The starting design is a 63-residue minibinder that lays two helices against a bacterial nucleotidyltransferase family protein. All structures and binding effects described here are computed, and none has been measured.

Target sequence: MITDQQKEIVLKHLKPLHPFKVGIFGSYARGENSCQSDLDILVSLDYSKRISLLDLIGVEQDISDELGIKVDLVTEKSLSPLIRPYVEQDINYIFK

Starting binder: QSEMERYIDELAEILAEILLRKLRRLLKEYIGEEELSKYDEEYLRRIAYENAEMVVVEFFENQ

Folding the sequences together gives this model.
């Protein structure tokens, strides 16, 4: 699981994208993470703001650099239907 | 047919490889390697491509 300080780092970097929801899913949400686990983040974006794909890539890298953890930043539209049911069962929203 | 549709398709192809790798990793984590191996690779690739198209279209609608 991630700490409160790690949650603050995640939210700090996402703030410029003006998300209306941020959730942690996967092994970190279940407390089953290892040193090799990716931190899986679902971000729900309001596209009335100008948001580029480069913005998303940059934020993902910035979070990863500061945490020292491999980060997988996922938007609602990029979330595969094959994994969506599993994500819905384990997601832990850190911002709503 | 249109230039925009061709551009979308080209970007979707590039993004699809990234999304396929992420899809396989997450499926493995949720269902395990044995269950993952039962999926047809071309089916997973098609799912990733469809997701990539949705992302690219969403990007264009916000430009």
């Amino acid at each position: 699981m991630i700490t409160d300080q790690q949650k603050e780092i995640v939210l700090k970097h996402l703030k410029p994208l003006h998300p209306f929801k941020v959730g942690i899913f996967g092994s970190y949400a279940r407390g089953e993470n290892s040193c090799q686990s990716d931190l899986d983040i679902l971000v729900s974006l309001d596209y009335s703001k100008r948001i580029s794909l480069l913005d998303l890539i940059g934020v993902e890298q910035d979070i990863s650099d500061e945490l020292g953890i491999k980060v997988d930043l996922v938007t609602e539209k990029s979330l595969s239907p094959l994994i969506r049911p599993y994500v819905e069962q384990d997601i832990n929203y850190i911002f709503k | 047919q249109s230039e925009m549709e061709r551009y979308i398709d080209e970007l979707a192809e590039i993004l699809a490889e990234i999304l396929l790798r992420k899809l396989r990793r997450l499926l493995k984590e949720y269902i395990g390697e044995e269950e993952l191996s039962k999926y047809d690779e071309e089916y997973l690739r098609r799912i990733a491509y469809e997701n990539a198209e949705m992302v690219v279209v969403e990007f264009f609608e916000n430009q």

On the binder's first helix, K22 and R25 form salt bridges with an acidic target patch comprising D38, D40, E60 and D72. Binder L23, L26, L27 and Y30 cover a largely hydrophobic target surface around F25, L82, I83 and Y86. The second helix runs from target L82 past S78 toward L53.

The first candidate, L23→Q, replaces a first-helix leucine resting on target L82. Predicted binding is improved, and this becomes the template, the design that receives further mutations. The glutamine hydrogen-bonds to target S80, suggesting that a polar group suits this edge of the hydrophobic surface.

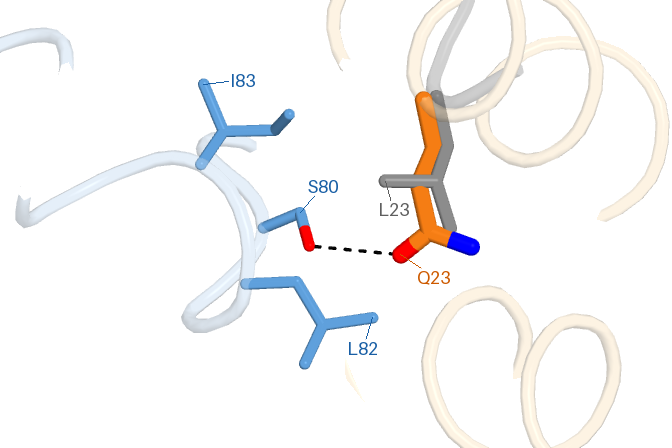
L23→Q beside target S80, L82 and I83, with the old side chain gray, the new one orange and target residues blue. The close-ups each come from a single predicted structure, whose polar contacts are dashed; only those that persist from model to model count as bonds in the text.

L19→T + L27→M + Q63→E alters a leucine grazing target S78, another against L82 and I83, and the terminal residue near target R50. Together they are expected to hurt considerably. E63 gains a backbone hydrogen bond to target R50, but T19 has no stable partner and M27 loses I83. Poorer first-helix packing may be responsible, though no mutation is isolated.

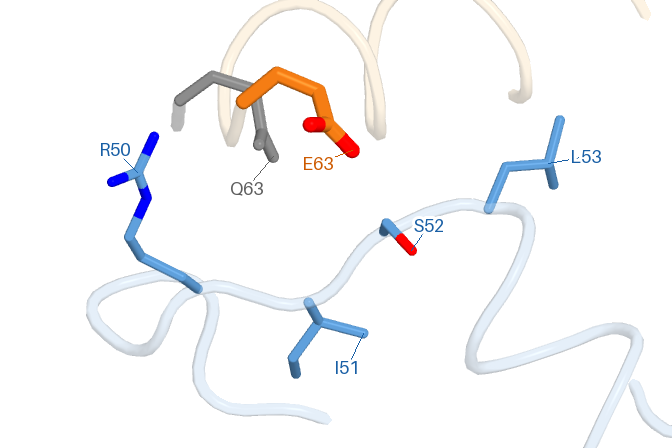
Q63→E with target R50, I51, S52 and L53.

On the second helix, D40→F + N51→D + V55→I changes an aspartate without lasting contacts, an asparagine bonded to the target's K77 backbone, and a valine against K77 and S78. The set is predicted to help and is carried forward. The binder shifts: F40 covers target L79, S80 and P81, D51 hydrogen-bonds to the L53 backbone, and I55 meets S52 and L54. The first helix also reaches target L53 and I57, so broader hydrophobic burial plausibly contributes.

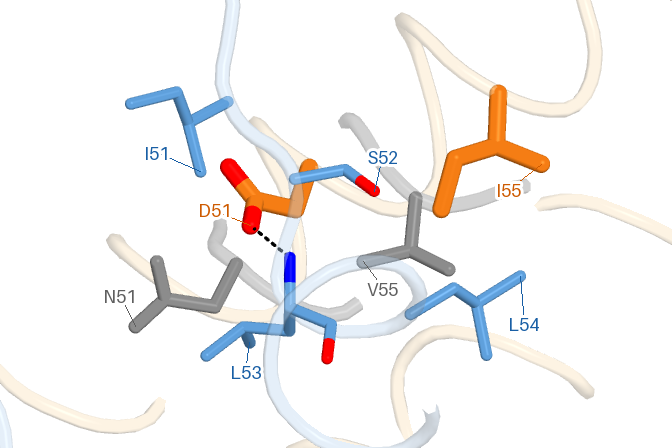
N51→D and V55→I near target I51, S52, L53 and L54, with the old binder superimposed on the new pose.

M54→R places a positive charge where a second-helix methionine lies against target R50 and S52. Predicted binding is sharply reduced, and the binder can no longer be placed reliably. Repulsion from target R50 is a reasonable explanation.

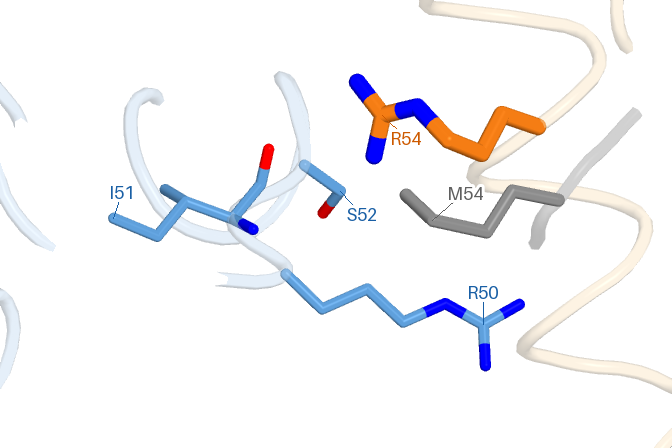
M54→R overlaid on the earlier pose, beside target R50, I51 and S52.

I18→E exchanges the first-helix isoleucine touching target I57 for an acid. This is expected to hurt badly. No dependable binding arrangement emerges, perhaps because a carboxylate is costly to bury beside a hydrocarbon side chain.

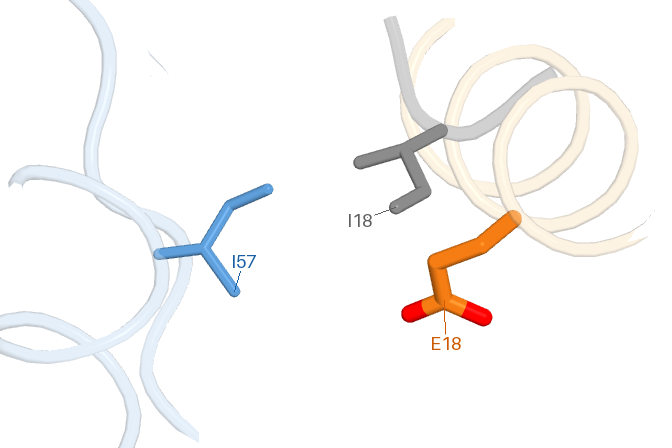
I18→E beside target I57.

I18→M + R25→N + L44→F changes that same isoleucine, the arginine bridging target D38, D40 and D72, and a second-helix leucine on target S78. A large reduction in predicted binding follows. M18 and F44 keep the old partners, whereas N25 holds none. The lost salt bridges are the likeliest cause, although the three effects cannot be separated.

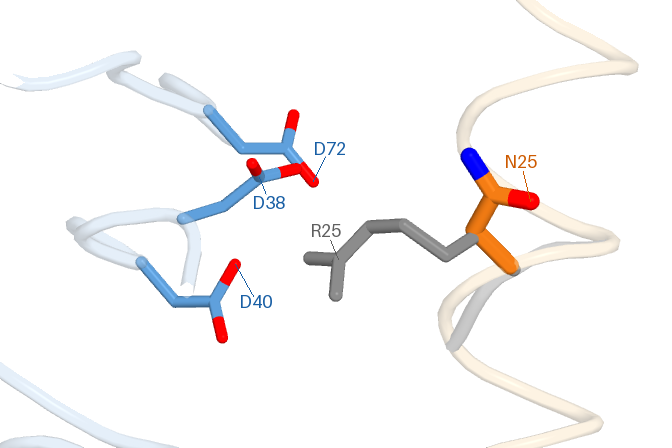
R25→N with target D38, D40 and D72.

K22→Q neutralizes the lysine that pairs with target E60 and D72 and bonds to the L73 backbone. Predicted binding is greatly reduced, leaving the binder's position uncertain. Glutamine apparently cannot replace those interactions in this setting.

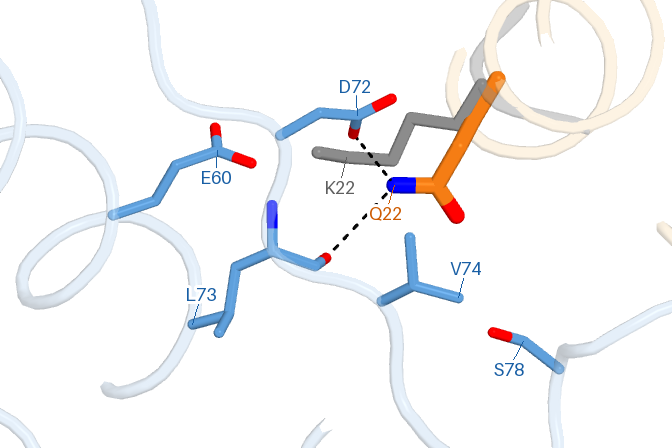
K22→Q among target E60, D72, L73, V74 and S78.

K22→N + Y30→S + I55→S shortens that lysine, the tyrosine spanning target F25, Y86 and D90, and the isoleucine on target S52 and L54. Predicted binding is essentially unchanged, and the template stays. N22 hydrogen-bonds to target D72, S30 retains Y86, and S55 makes only glancing contact, while binder L11 and L27 gain packing. The new bond may partly replace the lysine's interactions, but the contacts do not explain why so much loss is tolerated.

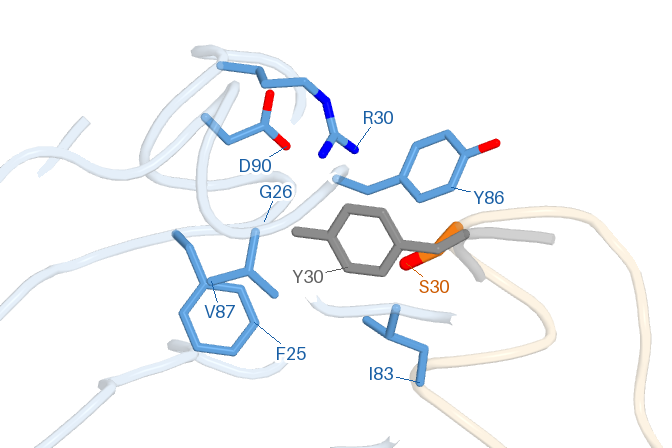
Y30→S with target F25, G26, I83, Y86, V87 and D90.

E58→Q removes the charge from a second-helix glutamate paired with target R50. It is expected neither to help nor to hurt appreciably, and is not kept. Q58 only brushes the arginine, so this salt bridge probably contributes little.

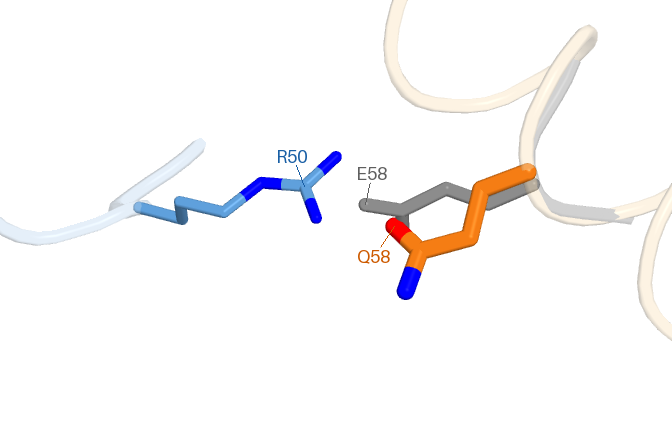
E58→Q beside target R50.

F40→D restores the binder's original aspartate in place of the ring covering target L79, S80 and P81. Predicted binding is strongly reduced. The aspartate finds no lasting partner, and the binder shifts, losing first-helix contacts with target L53 and I57. This single reversal supports a role for F40 in holding the template's orientation.

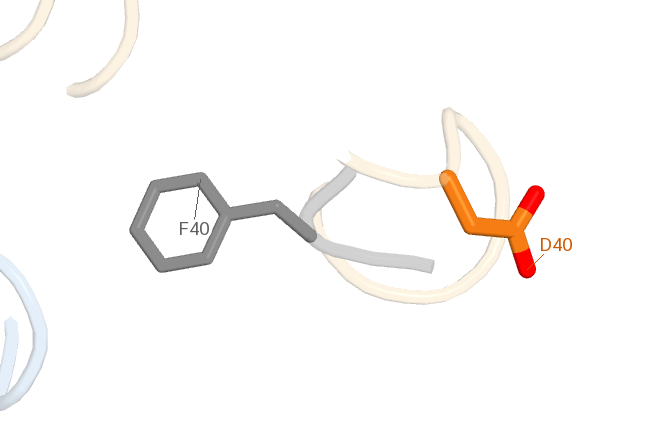
F40→D, with the old binder superimposed on the new pose and no target residue close enough to draw.

L26→A trims a first-helix leucine nestled among target F25, V74 and I83. The mutation is expected to hurt severely, and no reliable placement is found. Alanine presumably leaves a hydrophobic hollow unfilled.

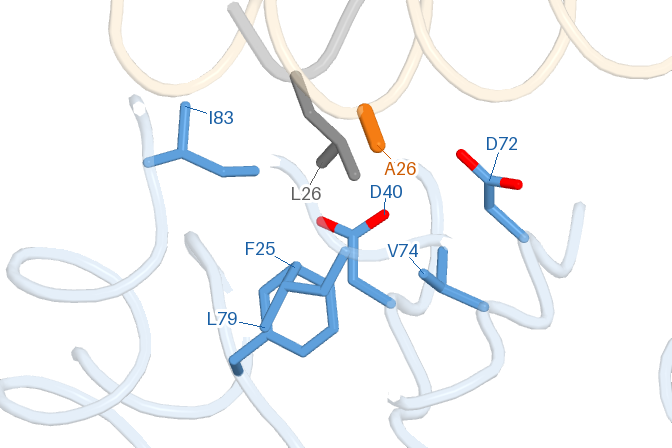
L26→A amid target F25, V74, L79 and I83.

Its neighbor changes in L27→H, where the leucine now touches only target L82. Predicted binding is improved, making this candidate the template. Histidine retains that contact, adds packing against target S80 and I83, and hydrogen-bonds to S80, although binder I18 leaves target I57. A ring with polar nitrogens seems suited to a site where a hydroxyl adjoins hydrophobic side chains.

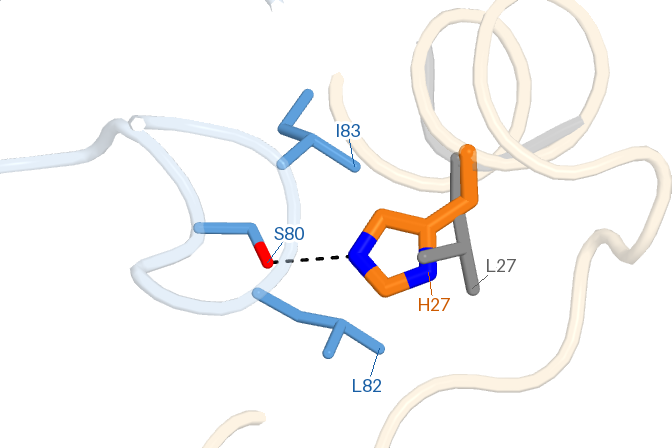
L27→H with target S80, L82 and I83.

E33→Y puts an aromatic ring in the binder's connecting loop, where glutamate has no persistent target contact. With predicted binding about the same, the template is retained. The tyrosine merely skims target L82, probably burying too little surface to matter.

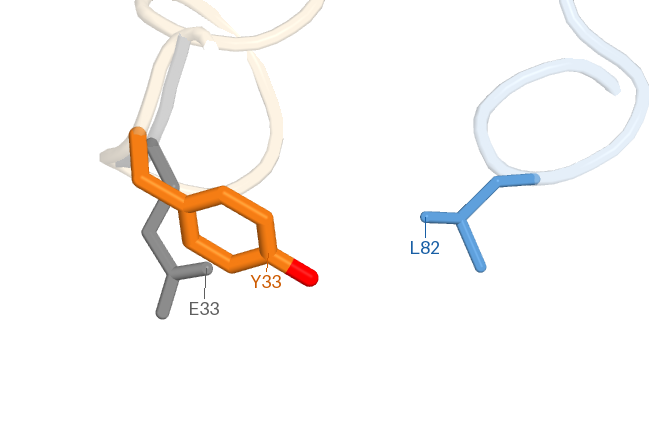
E33→Y near target L82.

L19→V shortens a first-helix leucine that now rests on target L53. Here predicted binding is reduced. Valine loses that contact and only grazes target S78, while binder K22 loses its bond to the L73 backbone. The position appears to need leucine's reach, consistent with the earlier candidate containing threonine.

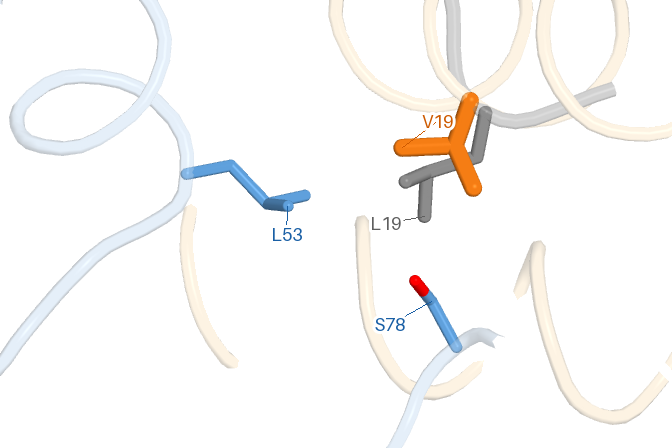
L19→V with target L53 and S78.

L15→Y + Q23→E + I47→S changes a leucine on target L53, the glutamine now bonded to the backbone of target S78 and S80, and a second-helix isoleucine on K77. The combination is expected to hurt substantially. Y15 keeps its partner, but E23 loses the hydrogen bonds and S47 scarcely reaches target K77. Glutamate's inability to donate hydrogen bonds may matter, as may the thinner packing.

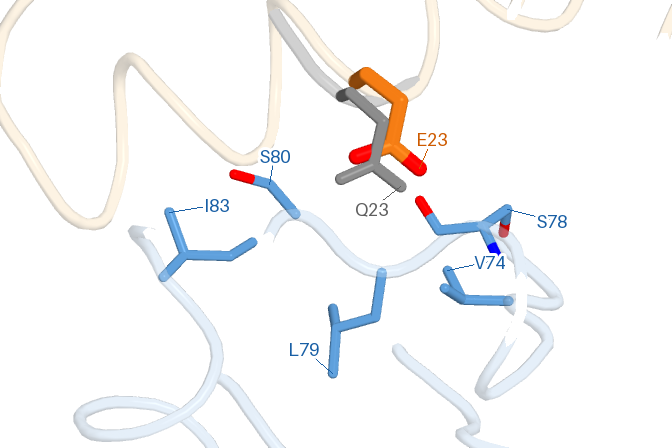
Q23→E among target V74, S78, L79, S80 and I83.

E29→D shortens a first-helix acid that pairs with target R30 but also lies near target D40. Predicted binding is little changed, so glutamate stays. Aspartate loses the salt bridge and remains beside the like charge, suggesting that the bridge is dispensable.

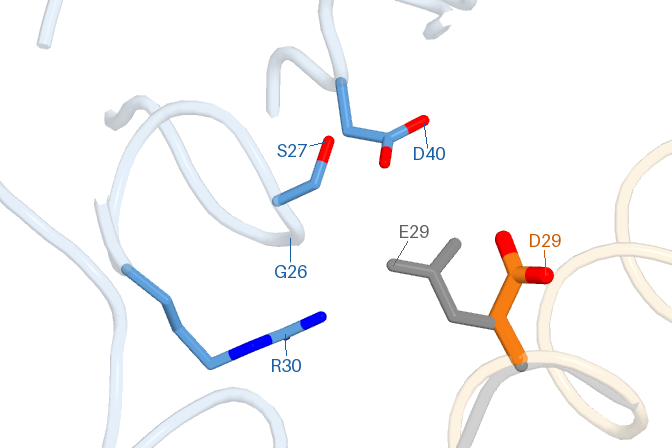
E29→D with target G26, S27, R30 and D40.

Y43→F removes the hydroxyl from a second-helix tyrosine bonded to the target's K77 backbone. This leaves predicted binding roughly unchanged and is not adopted. Phenylalanine makes only faint contact there, so the bond seems to add little.

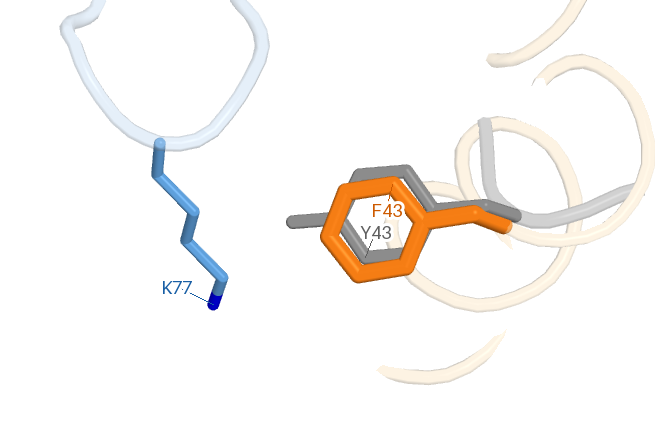
Y43→F beside target K77.

The best design overall carries L23→Q + L27→H + D40→F + N51→D + V55→I. Its predicted binding is greatly improved over the start, and its interface is modelled with confidence.

Final binder: QSEMERYIDELAEILAEILLRKQRRLHKEYIGEEELSKYFEEYLRRIAYEDAEMIVVEFFENQ

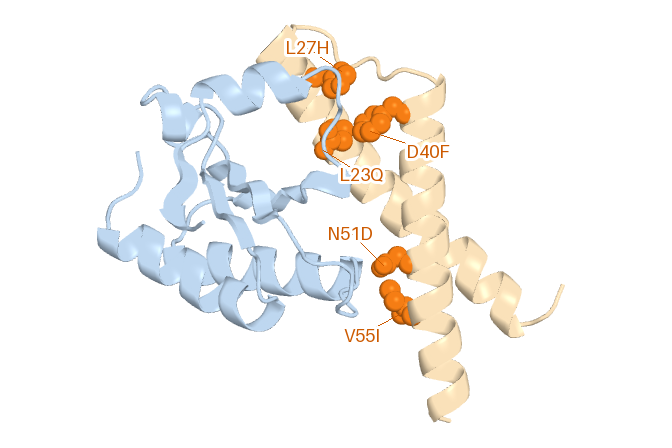
The final complex, with the target pale blue, the binder pale orange and side chains that differ from the start as orange spheres.

Against this target, the predictions favor substantial hydrophobic side chains at three binder positions: L26 against target F25 and I83, F40 over the L79–P81 loop, and L19 reaching L53. Around target S80 they favor groups that both pack and donate hydrogen bonds, as binder Q23 and H27 can. The acidic patch is well matched by binder K22 and R25, although the evidence for R25 comes from a combined change and asparagine at position 22 is tolerated in one combination. Binder D51 and I55 fit the target's S52–L54 stretch, without separate evidence of benefit.

The predictions disfavor shrinking the hydrophobic anchors, substituting glutamine for binder K22, or placing an acid beside target I57 or a positive charge beside target R50. The salt bridges of binder E29 and E58 and the hydroxyl of Y43 can each be given up at little predicted cost.